# Nanobody design against a bacterial DUF3870 domain-containing protein

Target sequence: MKKDLVFISGYAKLPGGISAADIYTSVGIGVLVSRSTGEILEADCTLVTDVGRKFIKSILVGKNLRDFVAIEEDINDNYFGPARKALVSATKKCHEKYISIIEGLETRDY

Starting nanobody (both chains numbered sequentially): QVQLVESGGGLVQVGGSLRLSCVVSGSVKRIPNMGWYRQAPGKRREMVADIVSKGSSFYAGSVKGRFTISRDNAKKTSYLQMNNVKPEDTGVYYCRLNHWDRYWGQGTQVTVSS

A model of the two together, with the target as the first chain:
């Protein structure tokens, strides 16, 4: 029996330009999503600061993962840190995985 | 290279109908989802509807029951059937494949007149 709530995660490399080799190599986004509606019910990310994690959570929760553009625009308009592009990329991967899931393909995509 | 061309916009009376088309051209193997967005002057673009290749569709609450999205996978075409249109449906309508990093095109203007 398939549950309606599914966990989806996506990871993306942090951009160069901050150049400390030992700070971060990637940022992750995790979301709990309704399979049937695409609504994001819970979200977290691997940003170091609690304020950053809470802010990204506030952008994601309540949005629909089918509508990646709305998420992309909010991050681009309101996030001014070095992880911005990586956060957009990580959420794009979550969106793409969600689309694969509702197409019935995800169990084989690795 | 992939291109998207929207068409079918125009002037329509309140309560009327209009059908928009979006044709995808170029070399693309698989189109997981096709979506329609709209933008009224001074407002953000908003998602109107999308449809995945297996036929599951999603509608914004403001258009549910009035608009129908469909796709023809062989023609790489998406259609938005707009029925019972309202003044708030006025705007530029864009199609998009959400897996690409492409600029928004010019779209197709829909104007609902009373």

All structures and outcomes here were computed by a predictive model, and none has been tested experimentally.

## The CDR loops along the target's helix and Arg66

The first candidate combined P32L and S56G. The binder's Pro32 had grazed the target's Ile99 and Glu103, and its Ser56 had made a backbone hydrogen bond to target Arg66. Computed binding stayed about level, so the starting design remained the parent sequence. Leu32 rested against Ile99, Glu103 and Leu105, but Gly56 lost the hydrogen bond, and binder Asp50 and Val52 lost packing on Arg66 and Ile99, respectively. Gains and losses may have cancelled.

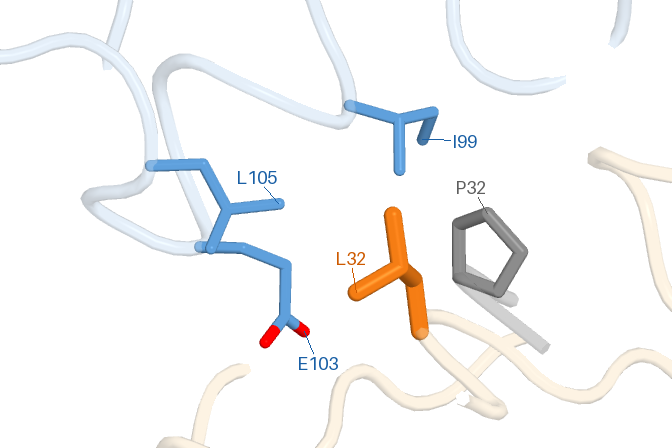
P32L beside target Ile99, Glu103 and Leu105, with the old side chain gray, the new one orange and target residues blue. Here and below, any dashes link polar atoms that lie close in one sampled model; the text follows the consensus of the predictions, so the two can differ.

N98L and W100E altered CDR3, where Asn98 had leaned on the target's His95 and Trp100 had brushed its Lys92. The calculation showed no preference, and neither swap was kept. Leu98 only skimmed target Arg66, Phe68, His95 and Ile99, while Glu100 formed no salt bridge with Lys92 despite its complementary charge. Binder Asp50 again lost its packing on Arg66.

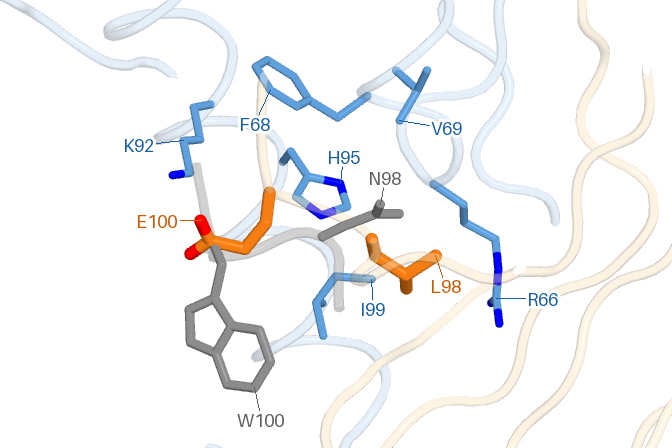
N98L and W100E with target Arg66, Phe68, Val69, Lys92, His95 and Ile99.

Next came V52Y and F58G in CDR2. Val52 had nestled against the target's Ile99, Ile102 and Glu103, and Phe58 had covered its Asn64 and Arg66. The pair was strongly disfavored by the calculation, which could not place the nanobody reliably. Tyrosine may have been too large for the valine's site, and glycine removed a broad packing surface. Either could have been responsible.

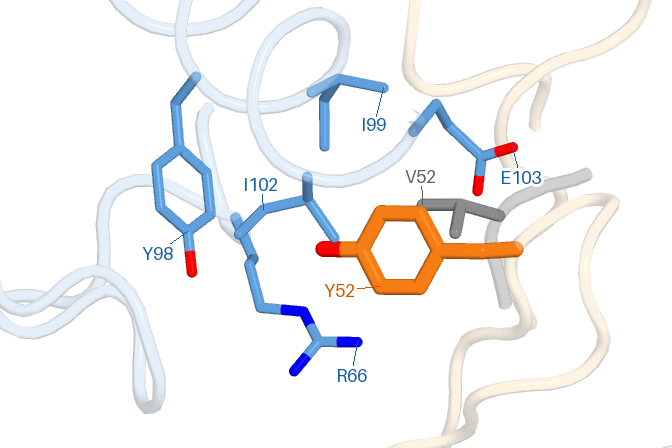
V52Y among target Arg66, Tyr98, Ile99, Ile102 and Glu103.

K54E and D101G replaced two charged binder residues. Lys54 had lain against target Glu103 and hydrogen-bonded to its backbone, while Asp101 had formed a salt bridge with target Lys92. Computed binding went down sharply, leaving no dependable binding geometry. Plausibly the new glutamate was repelled by Glu103, and glycine could not replace the charge pairing with Lys92.

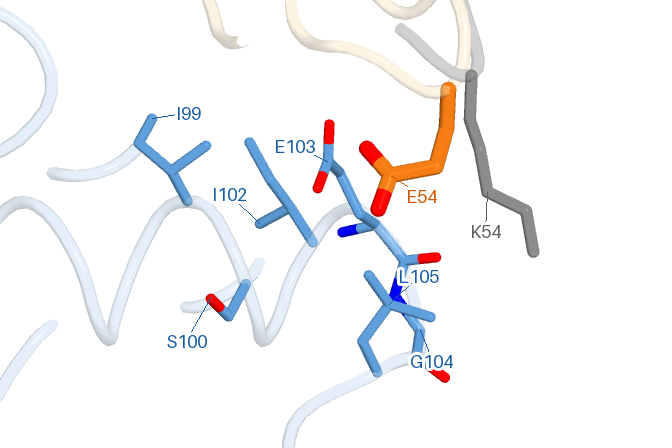
K54E overlaid on the parent's pose, near target Ile99, Ile102, Glu103 and Leu105.

## CDR2 and its neighbors around target Arg66 and Glu103

The candidate with D50S and S57R changed two binder residues facing target Arg66. Asp50 had both pressed against it and formed a salt bridge, whereas Ser57 had hardly reached it. These swaps were expected to reduce affinity. Ser50 managed a hydrogen bond to Arg66, and Arg57 stayed peripheral. The likely cost was exchanging a charge pair for a neutral bond, although the added positive charge near Arg66 may have contributed.

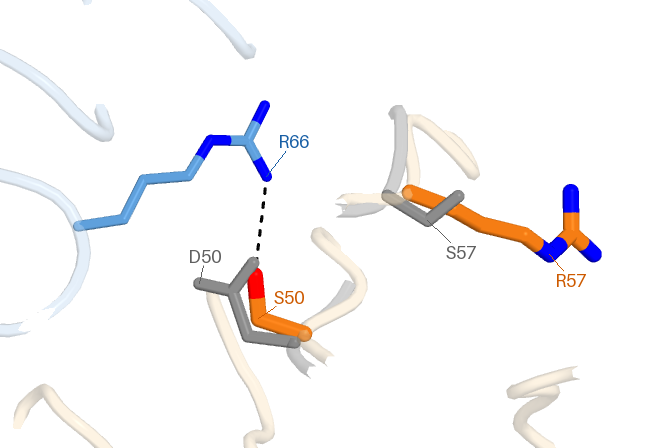
D50S and S57R beside target Arg66.

S53G and K54D both concerned the target's Glu103. Binder Ser53 had hydrogen-bonded to it through backbone and side chain, with Lys54 alongside, bonding to the glutamate's backbone. Computed binding fell steeply, and the model settled on no clear arrangement. This second acid at position 54 strengthened the suspicion of repulsion, though glycine might also have loosened the loop.

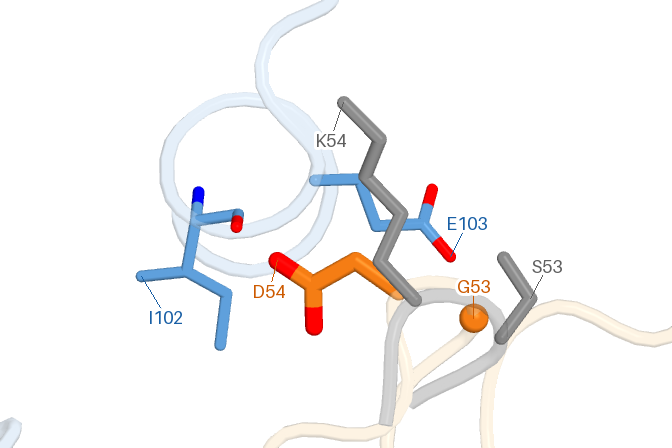
K54D and S53G overlaid on the parent's pose, with target Ile102 and Glu103.

P32R and D50F replaced the binder proline lying loosely by target Ile99 and Glu103 and the aspartate paired with target Arg66. The calculation heavily disfavored this candidate and produced no trustworthy complex. Phenylalanine removed the negative charge and added bulk, which seemed the likelier problem, but the effect of Arg32 could not be separated.

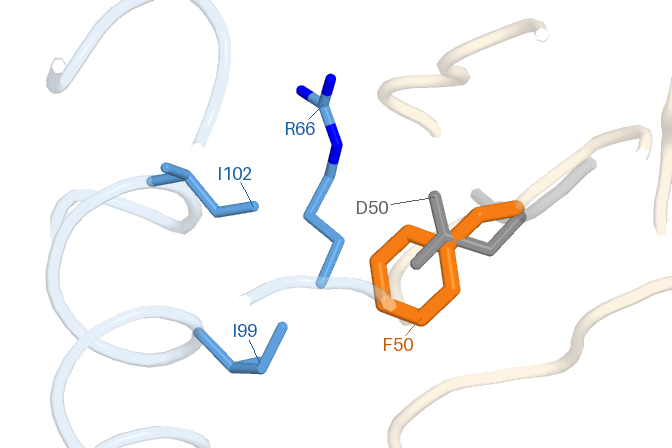
D50F with target Arg66, Ile99 and Ile102.

In the candidate carrying S53V and W100S, the binder gave up a hydroxyl that had bonded to target Glu103 and an indole that had scarcely met target Lys92. Predicted affinity was essentially unchanged, and the parent sequence stood. Val53 kept the backbone hydrogen bond to Glu103, and Ser100 made backbone hydrogen bonds to target Lys92 and Glu96. Either the Ser53 hydroxyl mattered little or the new bonds compensated.

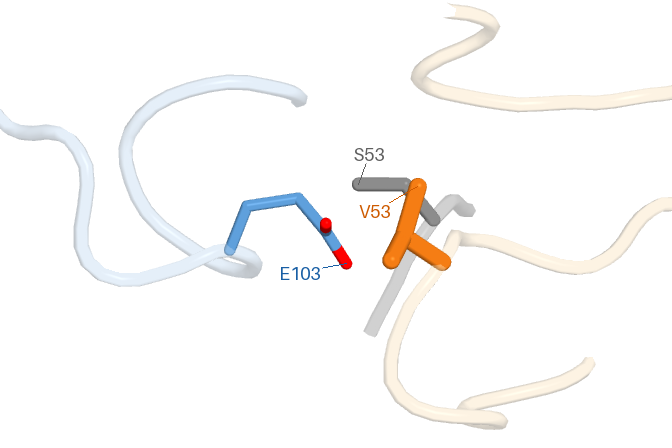
S53V beside target Glu103.

N33G and S56T followed. Binder Asn33 had rested on target Ile99, and Ser56 had bonded through its backbone to target Arg66. Computed binding went down. Thr56 preserved that bond, whereas Gly33 had no lasting contact with the target. The missing side chain at position 33 was therefore the more plausible cause.

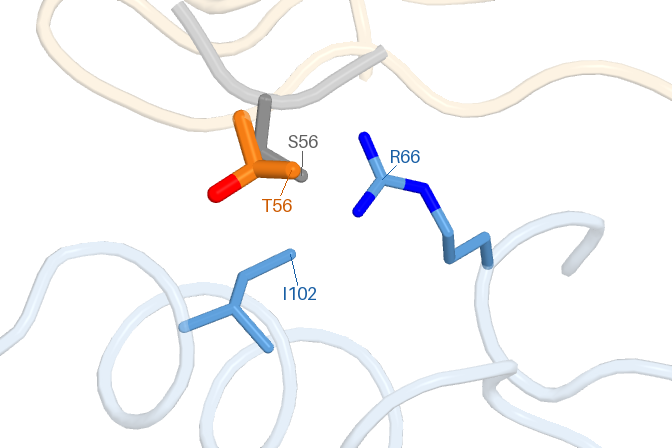
S56T near target Arg66 and Ile102.

R30K and V52I were conservative swaps. Binder Arg30 had formed a salt bridge with target Glu103, and Val52 had sat against Ile99, Ile102 and Glu103. The calculation rated the candidate about equal to the parent sequence, which was retained. Ile52 reached the same residues as valine, while Lys30 lost the bridge and only grazed target Leu105. The bridge may have been dispensable, or its loss may have masked a benefit from isoleucine.

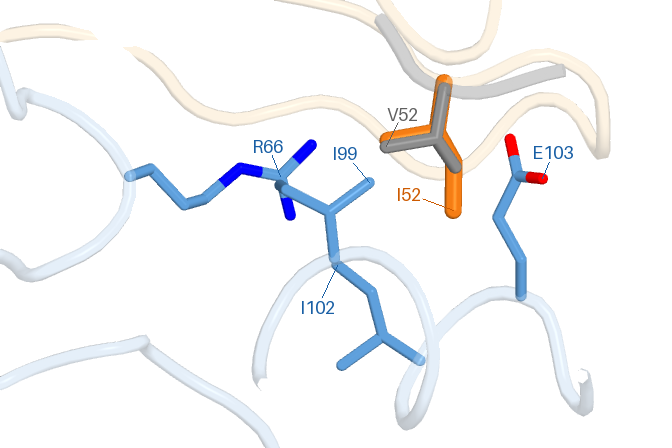
V52I with target Arg66, Ile99, Ile102 and Glu103.

S53Q and S56F enlarged the CDR2 serines that had hydrogen-bonded to target Glu103 and Arg66, respectively. The combination was expected to reduce affinity, and its placement on the target was uncertain. Since valine at 53 and threonine at 56 had preserved the backbone bonds, the larger side chains may have crowded the loop.

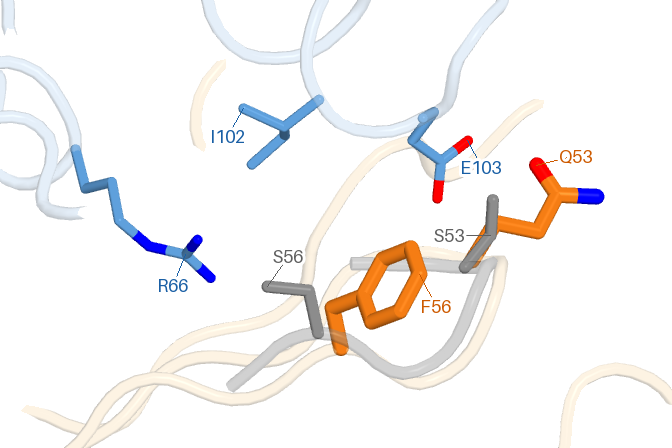
S56F and S53Q with target Arg66, Ile102 and Glu103.

## The surface around target His95 and Ile99

N33Q and R102Y changed the binder asparagine that had rested on target Ile99 and a CDR3 arginine with no persistent target contact. Computed binding went up, and this candidate became the parent sequence. Gln33 kept the Ile99 contact and added hydrogen bonds to target His95 and the backbone of Arg66, probably thanks to its longer reach. Tyr102 lay against target Lys92, replacing a positive charge with a ring suited to the lysine's hydrocarbon stem. Both swaps added contacts, so neither could take sole credit.

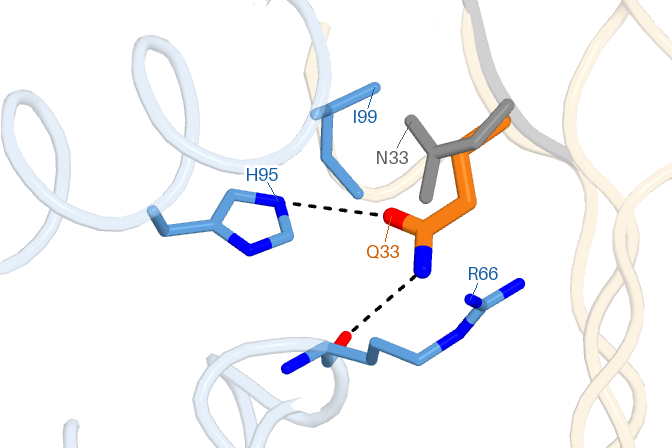
N33Q with target Arg66, His95 and Ile99.

V52I was then paired with R96Y. Binder Val52 had contacted target Ile99, Ile102 and Glu103, while Arg96 had leaned on target Val69 and formed a salt bridge with Glu72. The pair was expected to enhance affinity, and both swaps entered the parent sequence. Ile52 extended its packing to target Arg66, but Tyr96 made no stable target contact. Elsewhere, binder Asn98 gained hydrogen bonds to target His95 and Glu96, Arg44 settled against target Asp74, and Ser53 lost its backbone bond to Glu103. Because V52I had earlier appeared in a neutral pair, the gain might have reflected the new background or an indirect effect of Tyr96.

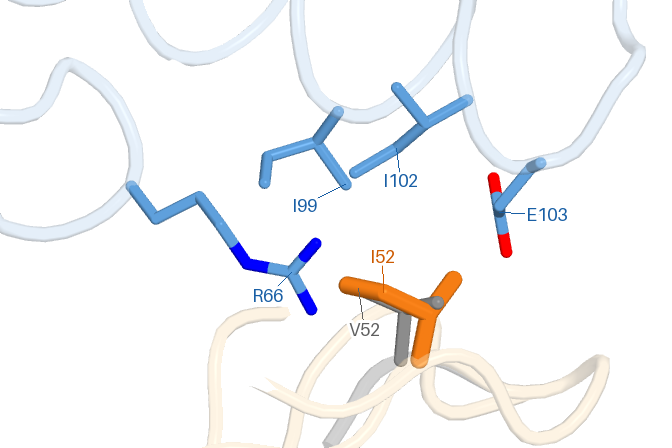
V52I among target Arg66, Ile99, Ile102 and Glu103.

## The patch at target Asn64 and Arg66

P32L was tried on this background with F58Y. Binder Pro32 now rested on target Glu103, and Phe58 still covered target Asn64 and Arg66. The calculation disfavored the candidate. Leu32 additionally reached target Leu105, Tyr58 kept the phenylalanine's contacts, and Ser53 regained its backbone bond to Glu103. However, binder Ile52 lost its packing on Arg66 and Ile99. Position 52 had also lost Ile99 in the earlier P32L candidate, hinting that leucine disturbed this region, though the tyrosine hydroxyl could not be cleared.

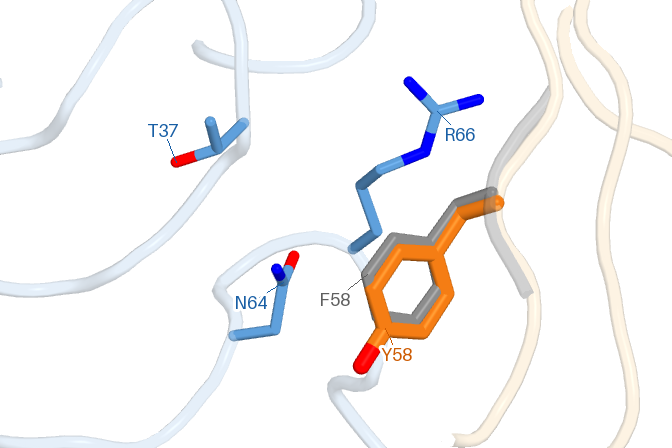
F58Y with target Thr37, Asn64 and Arg66.

S57P and F58V replaced the binder serine at the fringe of target Arg66 and the ring spanning Asn64 and Arg66. Computed binding dropped a long way. Pro57 remained marginal, and Val58 touched Arg66 but no longer Asn64. Binder Ile52 lost Arg66 and Ile99, and Arg44 lost its packing on Asp74. A new contact from Arg30 to target Leu105 and the restored Ser53 backbone bond evidently did not compensate. Valine probably covered too little surface, and proline may have distorted the strand.

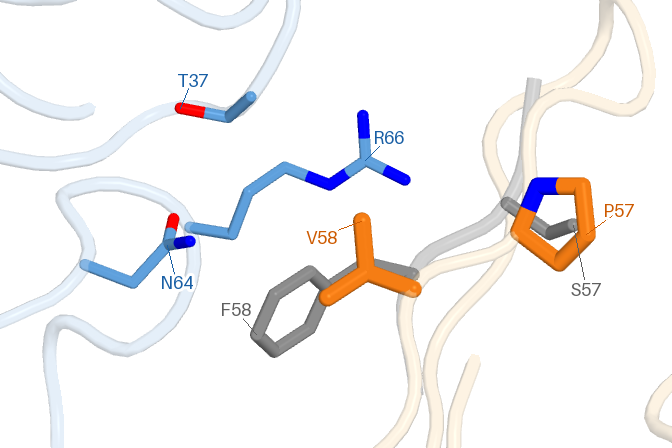
F58V and S57P with target Thr37, Asn64 and Arg66.

D50Y and W100Y put tyrosines in place of binder Asp50, the salt-bridge partner of target Arg66, and Trp100, which had only brushed target Lys92. This candidate was expected to reduce affinity greatly, and no reliable complex emerged. Position 100 had accepted glutamate and serine in neutral candidates, whereas every candidate lacking Asp50 had fared worse, pointing to the lost charge and added bulk at 50.

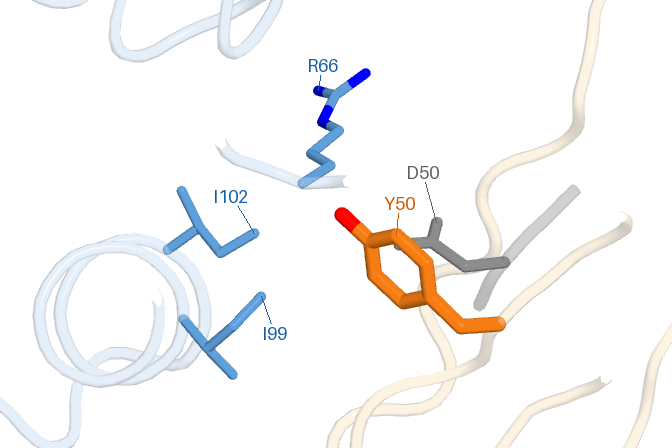
D50Y with target Arg66, Ile99 and Ile102.

## The complete interface

The best design carried N33Q, V52I, R96Y and R102Y. Its predicted binding was far better than that of the start, and its interface was modelled with confidence.

Final sequence: QVQLVESGGGLVQVGGSLRLSCVVSGSVKRIPQMGWYRQAPGKRREMVADIISKGSSFYAGSVKGRFTISRDNAKKTSYLQMNNVKPEDTGVYYCYLNHWDYYWGQGTQVTVSS

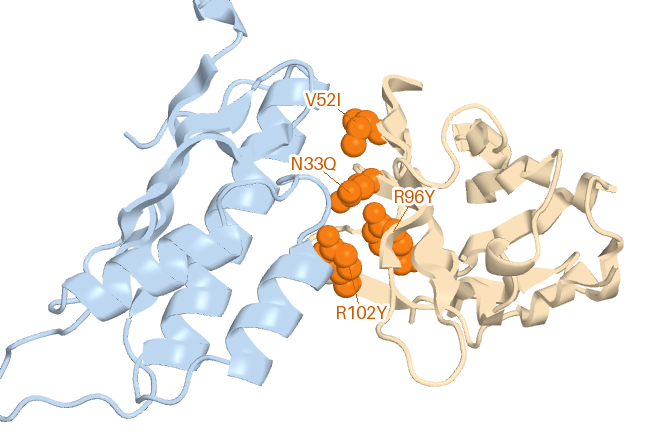
The final complex, with the target pale blue, the binder pale orange and side chains that differ from the start as orange spheres.

## What this target wants from a binder

The predictions favored surrounding the target's Arg66 with complementary binder groups: an aspartate at 50 for its charge, a phenylalanine at 58 across it and Asn64, and a small residue at 56 for hydrogen bonding. The hydrophobic surface of target Ile99 and Ile102 suited a branched aliphatic residue at binder position 52. Glutamine at 33 linked that surface to target His95 and the Arg66 backbone.

Near target Glu103, the favored design kept binder Arg30, Pro32, Ser53 and Lys54, although positions 30 and 53 showed some tolerance. In CDR3, Asp101 paired with target Lys92, Asn98 bonded to His95 and Glu96, and Tyr102 ended up packing against and hydrogen-bonding to His95. Position 100 appeared permissive.

The framework also carried the modelled interface, though these positions were never varied. Binder Arg44 engaged the acidic patch of target Glu73, Asp74 and Asp77, with Arg45 also pairing with Glu73. Binder Tyr37, Met47 and Trp104 together covered target Arg66, Asp67 and Val69.

The calculations disfavored candidates with an acid at binder position 54, a replacement for Asp50, aromatic bulk at 52 or 56, glycine at 33, or a small residue at 58. Every swap had been tested with a partner, so these position-by-position preferences remained inferences.